Designing a minibinder against a diatom CIA30 domain protein

This site asks a small helical binder to cover greasy and aromatic side chains while accommodating the charged and polar groups scattered among them. Covering a hydrophobic patch releases ordered water, but burying a polar group without a partner has a cost. The target is an NADH:ubiquinone oxidoreductase intermediate-associated protein 30 (CIA30) domain-containing protein from Bacillariophyta, and the binder has 71 residues.

Target sequence: MRTFTIMKRFLLILFLASSTWAFLPNKKSTAPTALASKERKPWDVFRFVSQSSKFVPSPFSSKALKQRVKPNDVLWKASSPSFKFAPLDDVVMGGASSSTFANGVWQGTVTDANNGGFIGIRNTPNFDWDLSACRGLELTLRRRKGPSVSRFKVGIRDSTDFNGLVWAASFDLPTATKKIRIPFDKLTPTKFATVVSGVELNRSNVVGLQLIYSKFEYGGELNPKFTLGDVDLEILEIRAY

Starting binder: SEEELQFQLDLFKDRQAEYLQNTPIGQKIAKKAAGKSDNEFYILALEELAKNNPGVDKNLIKALIALIKKE

Folding the sequences together gives this model.
Amino acid sequence: MRTFTIMKRFLLILFLASSTWAFLPNKKSTAPTALASKERKPWDVFRFVSQSSKFVPSPFSSKALKQRVKPNDVLWKASSPSFKFAPLDDVVMGGASSSTFANGVWQGTVTDANNGGFIGIRNTPNFDWDLSACRGLELTLRRRKGPSVSRFKVGIRDSTDFNGLVWAASFDLPTATKKIRIPFDKLTPTKFATVVSGVELNRSNVVGLQLIYSKFEYGGELNPKFTLGDVDLEILEIRAY
Amino acid sequence: SEEELQFQLDLFKDRQAEYLQNTPIGQKIAKKAAGKSDNEFYILALEELAKNNPGVDKNLIKALIALIKKE
């Protein structure tokens, strides 16, 4: 029953937003202006709700069991995935970038249309890792196309709060397979586009993991190795160390 | 319903951390709300959504803001 109630809310939000959009007075044929005619693309409200609903807890979801992680434990493996990654793209406020995650491969297109500029993936559902015995995460990643080097961000979360801290680090990927180590003591805590100080990562309560490809680094700094266009990133394995 | 309204608010909140870090409009909101509460960030983000997306139901946005102010 609560699953059907959540679906009704989901469908209701889609219906209301779609109906409102469908009634916009925009049917007239007009000549282009003398100025650049790159018009704002319509907001893809269906994709926004679809992506977001994967990250809002269901009342029927079990709370994740704490997993005690030892150094060198495999946390995720493309051949035998223990959780799912799902897209979290810039559509949330009207951006037009899009991506998918399937069979260990994150594919997408980043555009700056509608003041966007990022694609992302995040775990779903939440897990609950005790990483207090570990020094960091090791990601085995493969880029198959695009610029010779691109800079990505990894983020982990130690709270289920919607606006909890994201502990983040940037790393560079060539168009090749690369193994990346992210030490916990090199993570930068962030909240709402600002760097936070005076906090410590709770390594015993890691509940989220995300990858972002974005025009921005942290604290408003631009990503110097960012290019609009296609992204193709395979995640082979995620391991603690 | 207030339950339906809270669900819509939860959908909106879940995505704002990434949006604020990763877009020019998000950086603008973060500057306006610097040193202020999380709820002030959400109110500013809802106002910006309504401003930039004319098809959004403005009565819904007002209701969501009112709900935040009860928190």

Every structure and binding effect described here comes from computation, not measurement. Each step edits the incumbent, the best design so far. Target residues are identified as such, and all others belong to the binder.

1. What happens when E3W/T23Y puts large aromatics on helix 1 and the loop after it? The pair underperforms the starting design in silico and is dropped. E3 only grazes target R9, while T23 rests against target F118. The edited binder has no reliable modelled pose, so contacts cannot explain the result.

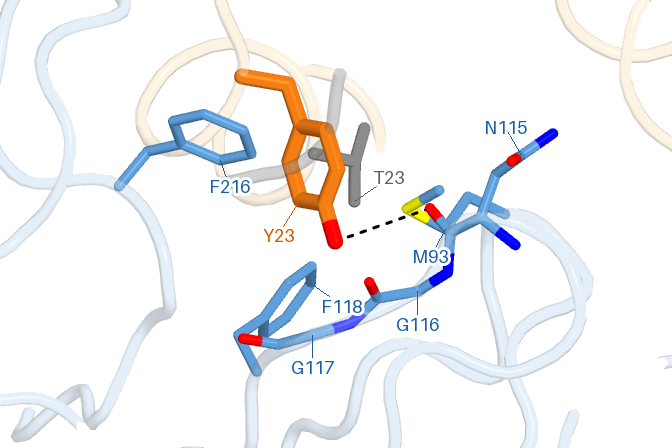
T23Y near target N115, F118 and F216, with the old side chain gray, the new one orange and target residues blue. These views use one predicted model apiece and draw its polar contacts as dashes; the text goes by what most predictions agree on, which may be fewer bonds.

2. How does L11A/F41V, shrinking hydrophobic residues on helices 1 and 3, fare? It is predicted to strengthen binding greatly and becomes the incumbent. L11 lies against target S52 and V56, which A11 only brushes, while V41 keeps F41's contact with target F192. F12 now reaches target V92, and Y19 gains target F118 and a hydrogen bond to the target's N115 backbone. Less bulk may let helix 1 settle better, though neither edit is tested alone.

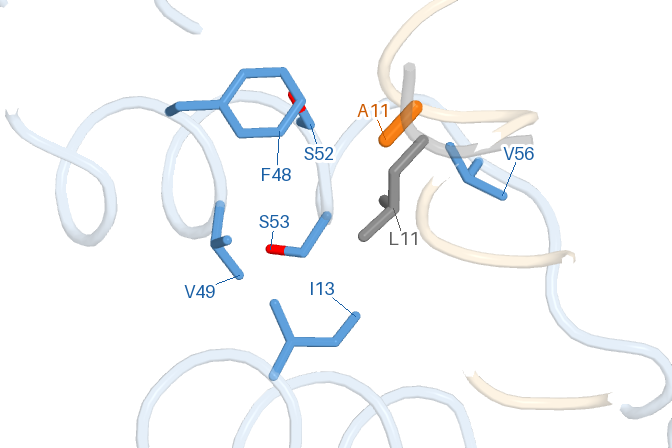
L11A beside target F48, S52 and V56.

3. Does E3L/A11S/D38N, which removes two negative charges and adds a hydroxyl, matter? Predicted binding is essentially unchanged, and the incumbent stays. L3 hardly meets the target, and S11 makes the same light contacts as alanine. N38 trades a salt bridge with target K191 for a hydrogen bond, suggesting that this charge is dispensable.

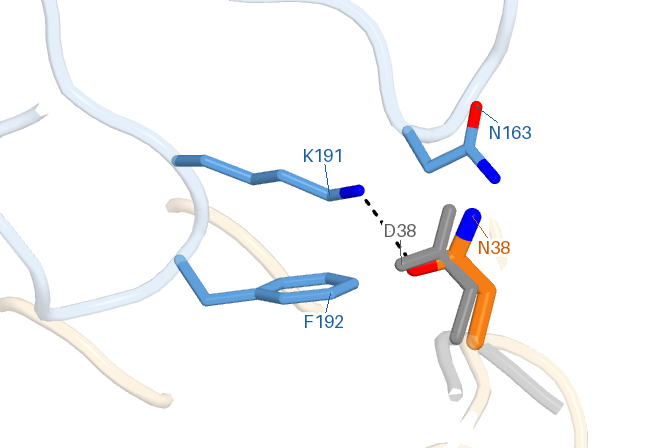
D38N with target N163, K191 and F192.

4. What about R15S/L20W, shortening one helix 1 residue and enlarging another? This step is predicted to weaken binding and is discarded. R15 spans target F48, L88 and V92 and hydrogen-bonds to target Q51, S52 and the D89 backbone. Serine retains only target V92, while W20 meets target F192 just as leucine does. The lost reach at position 15 is a plausible cause.

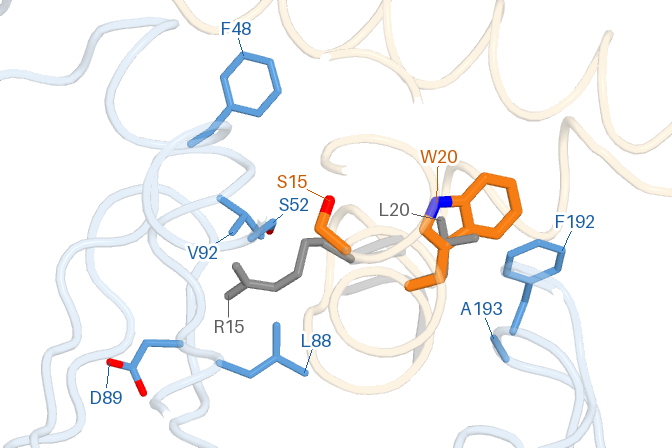
R15S and L20W with target F48, S52, V92 and F192.

5. Where does Q8L/R15Q/Q21E, all on helix 1, lead? It outperforms the incumbent in silico, and all three edits carry forward. Q15 keeps the hydrogen bonds to target Q51 and S52, apparently serving this partly greasy spot without a charge. L8 shifts light contact from target I13 to F48 and V49. E21 bonds to the target's A193 backbone instead of its K153 and F192 backbone. The credit cannot be divided among them.

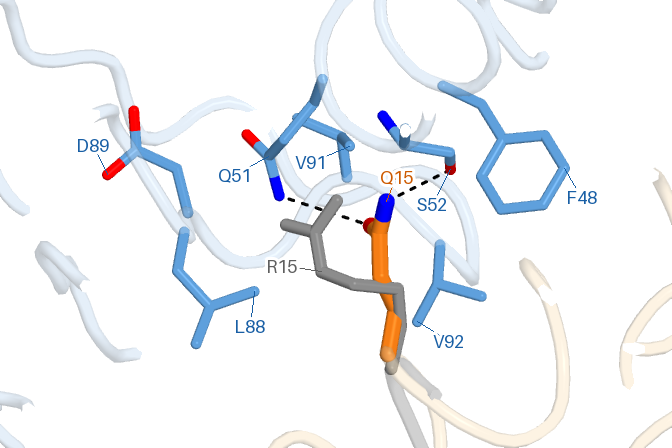
R15Q among target F48, Q51, S52 and V92.

6. How do the two hydrophobic replacements in E18V/T23L compare? They underperform in silico and are set aside. V18 stays against target L88 and F118 but cannot hydrogen-bond to target Q210. L23 spreads beyond target G116 and F118 to G117 and F216, while N22 loses its bond to target S214. Extra bulk in the loop may disturb its neighbours.

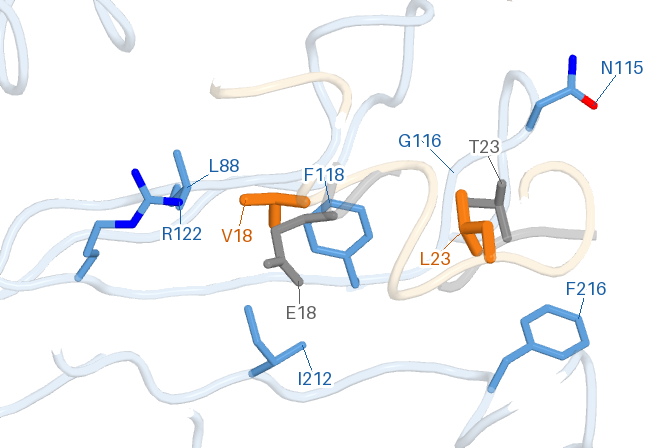
E18V and T23L near target L88, G116, F118 and F216.

7. What follows from A45G/D57Q, on helices 3 and 4? The pair is predicted to strengthen binding and takes over as the incumbent. Position 45 skims target M93 before and after, and Q57 lightly meets target P42, W43 and V45, where aspartate has no stable contact. Elsewhere L8 settles onto target F10 and F48, and A17 onto target F192. The edited residues' own contacts explain little, so the benefit may be indirect.

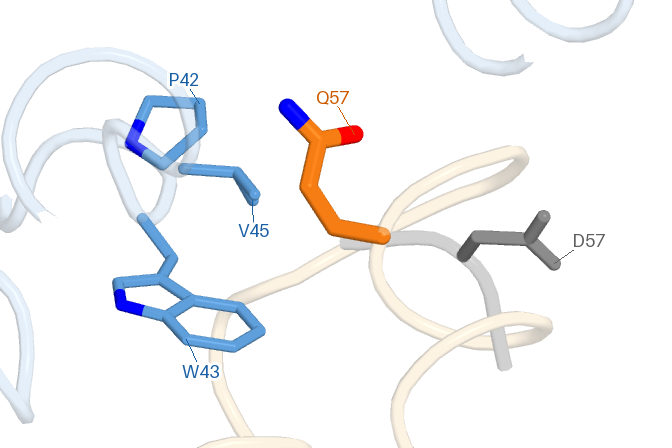
D57Q near target P42, W43 and V45.

8. What does E21Y/N22Y do at the end of helix 1? Binding is predicted to weaken, so the incumbent remains. Y21 loses glutamate's hydrogen bonds to the target's A193 and G219 backbone. Y22 touches more of the target, including I212 and Y218, but gives up asparagine's bonds to target K153 and S214. New backbone bonds form, yet the rings apparently fail to make up for the compact polar groups.

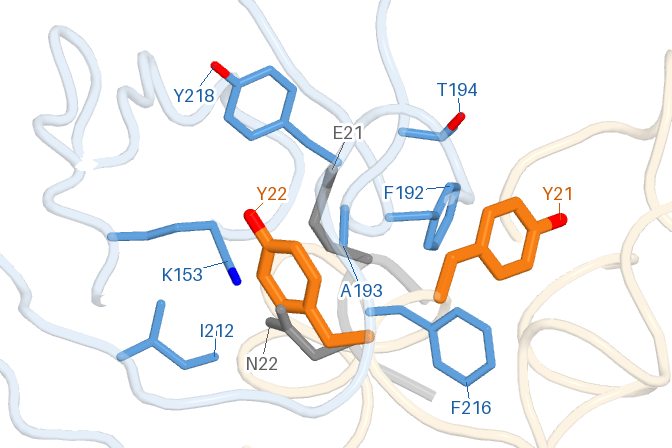
N22Y and E21Y near target K153, A193, I212 and Y218.

9. And N22D/Q57D, which adds two negative charges? It performs about level with the incumbent in silico and is not kept. D22 retains hydrogen bonding to target S214 and forms a salt bridge with target K153, while D57 loses glutamine's faint contacts. Unless the effects cancel, position 22 accepts either small polar residue.

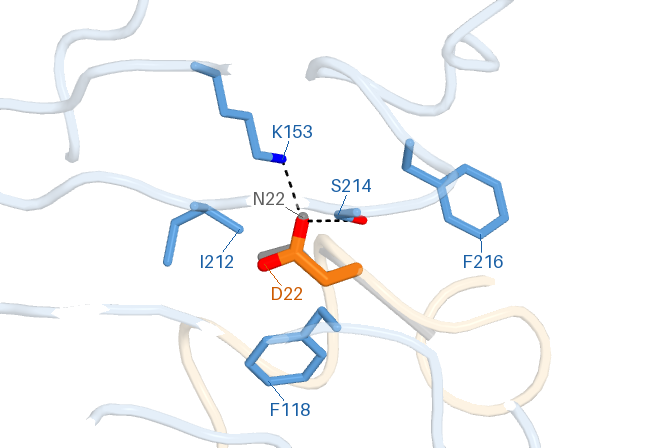
N22D with target F118, K153 and S214.

10. How does helix 3 respond to Y42R/E48Q? The design underperforms by a wide margin in silico and is rejected. Y42 lies against target F192, whereas arginine merely grazes target F162. Q48 loses both glutamate's salt bridge with target R40 and its contact with target M93. Losing aromatic packing, the ion pair or both could explain the drop.

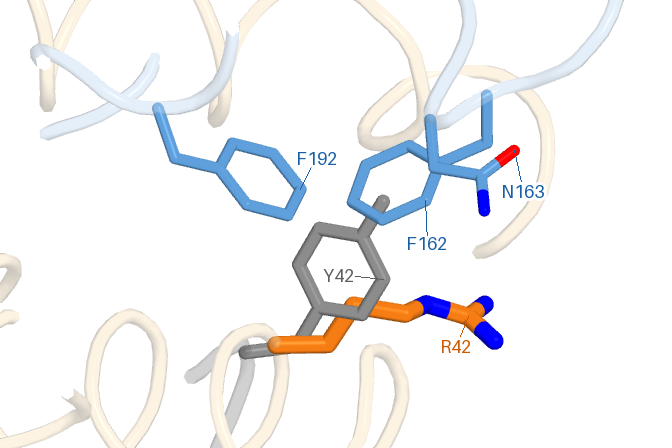
Y42R near target F162, N163 and F192.

11. Does I25A/L60M, on helices 2 and 4, shift the balance? Predicted binding holds steady, and the incumbent is retained. A25 still touches target N115, so isoleucine's bulk seems unnecessary. The flexible M60 adds target W43 to leucine's contact with target V45, without evident net benefit.

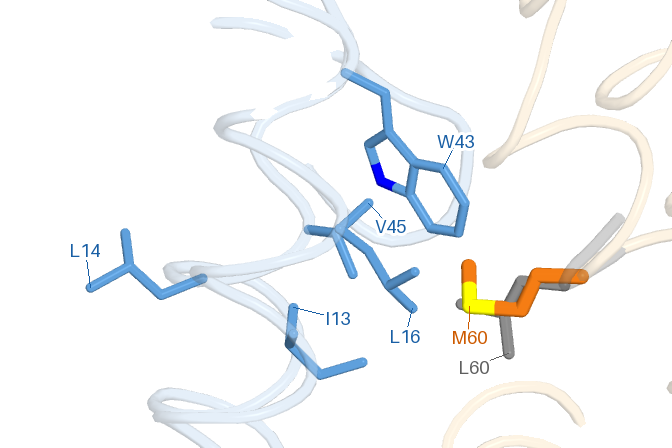
L60M beside target W43 and V45.

12. What comes of L8K/Q57F, adding a charge to helix 1 and a ring to helix 4? It is predicted to weaken binding sharply and goes no further. F57 lies more fully on target W43 and V45 than glutamine does. K8, however, abandons target F10 and F48, and A11 and Q15 also lose target F48. Lysine probably suits this aromatic patch poorly, though F57 may share the blame.

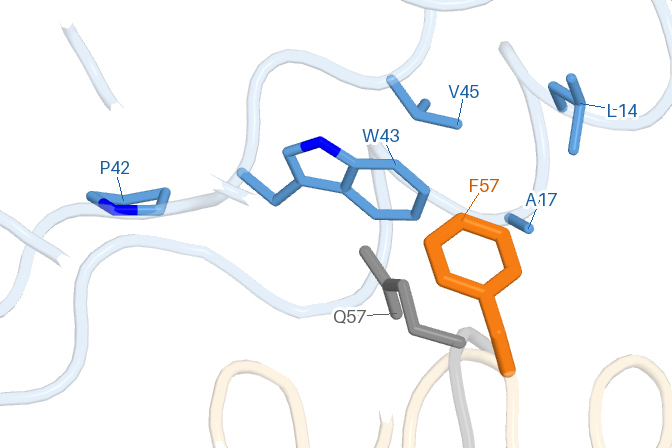
Q57F near target P42, W43 and V45.

13. How does helix 1 take the two branched residues of F12I/E18V? The variant underperforms in silico and is left behind. F12 covers target V92 and M93, but isoleucine contacts target F48 instead. V18 keeps target F118, adds L88 and again loses the bond to Q210. Both new residues branch close to the backbone, which may make them awkward in this helix.

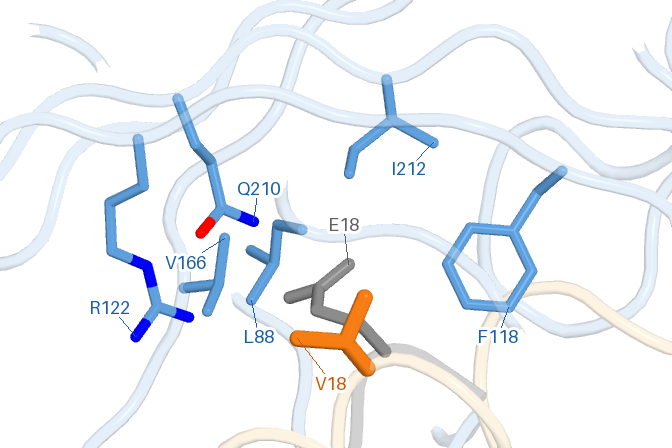
E18V among target L88, F118 and Q210.

14. What is the effect of shortening two side chains with Q15A/E48D? Weaker binding is predicted, and the incumbent stands. A15 touches target V92 and M93 but loses target F48, L88 and the bonds to Q51 and S52, echoing serine in step 4. D48 preserves the salt bridge with target R40 but no longer reaches target M93. Length seems useful at one or both positions.

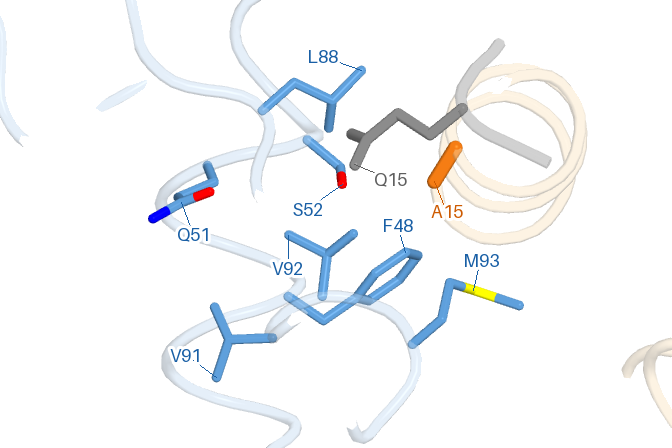
Q15A with target F48, Q51, S52 and V92.

15. What happens with N52Y/N53F, at the end of helix 3 and the following loop? It underperforms in silico and is not adopted. Y52 touches target R40 as asparagine does. F53 remains against target P42 and W43 but lacks N53's hydrogen bond to that tryptophan's backbone. The rings find no new partners, so the lost bond may be the cost.

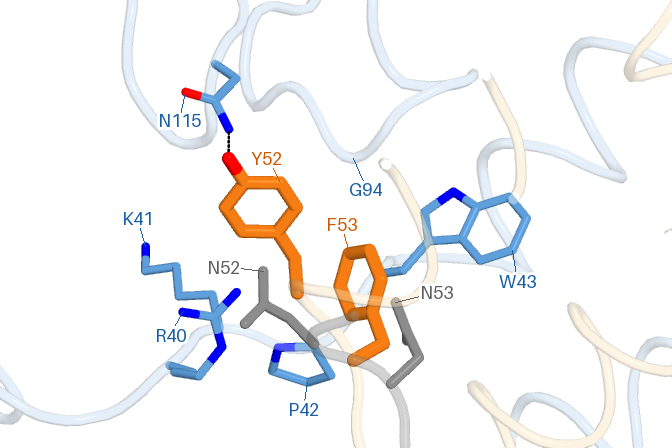
N53F and N52Y beside target R40, P42 and W43.

16. How does D14E/L49A fare, lengthening an acid on helix 1 and trimming helix 3? A large weakening of binding is predicted, and both edits are dropped. E14 keeps aspartate's salt bridge with target R122 and adds one with target R157. A49 loses leucine's packing on target W43 and only brushes target M93. Uncovering that hydrophobic surface is the likelier cause, although the edits are not separated.

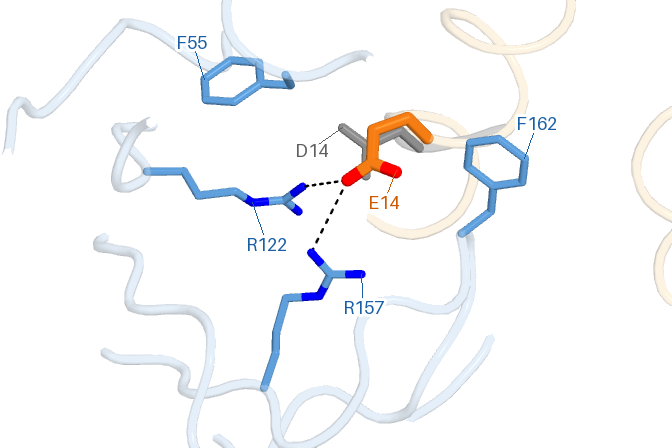
D14E with target R122, R157 and F162.

17. What does E18S/L20I change on helix 1? The result is roughly a tie in silico, leaving the incumbent in place. I20 meets target F192 as leucine does. S18 keeps target F118 without the bond to target Q210, so that bond looks dispensable. The setbacks in steps 6 and 13 therefore more likely reflect valine itself or the accompanying edits.

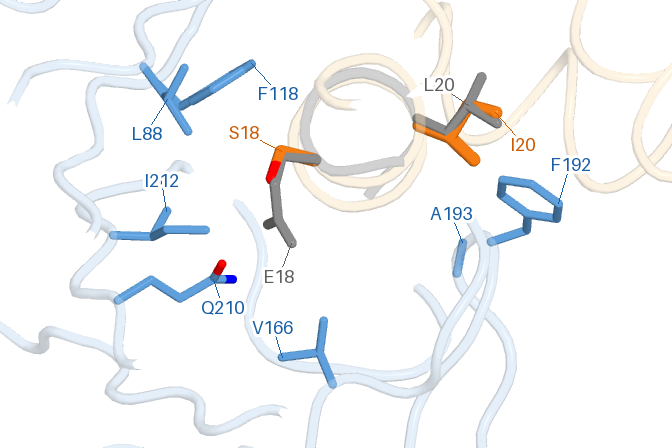
E18S and L20I near target F118, F192 and Q210.

The best design overall comes from step 7 and carries Q8L/L11A/R15Q/Q21E/F41V/A45G/D57Q. It far outperforms the start in silico, and its interface is predicted with confidence.

Final binder: SEEELQFLLDAFKDQQAEYLENTPIGQKIAKKAAGKSDNEVYILGLEELAKNNPGVQKNLIKALIALIKKE

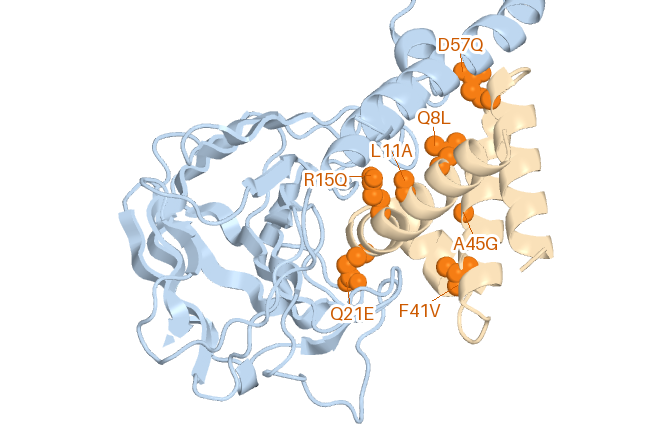
The final complex, with the target pale blue, the binder pale orange and side chains that differ from the start as orange spheres.

What does this target want? Since every step combines edits, its preferences at single positions are inferences. The predictions favor hydrophobic cover from L8 on target F10 and F48, F12 and Y19 on target V92 and M93, L49 on target W43 and M93, and Y42 with aliphatic residues at 20 and 41 on target F192. Position 11 is best kept small.

Among polar contacts, the predictions favor glutamine at 15 for target Q51 and S52, asparagine or aspartate at 22 for target K153 and S214, glutamate at 48 for target R40, and asparagine at 53 for the target's W43 backbone. They disfavor lysine at 8, arginine at 42, short side chains at 15 or 49, valine at 18, and added bulk at 21 to 23. An extra contact or salt bridge does not by itself improve predicted binding when existing ones are given up.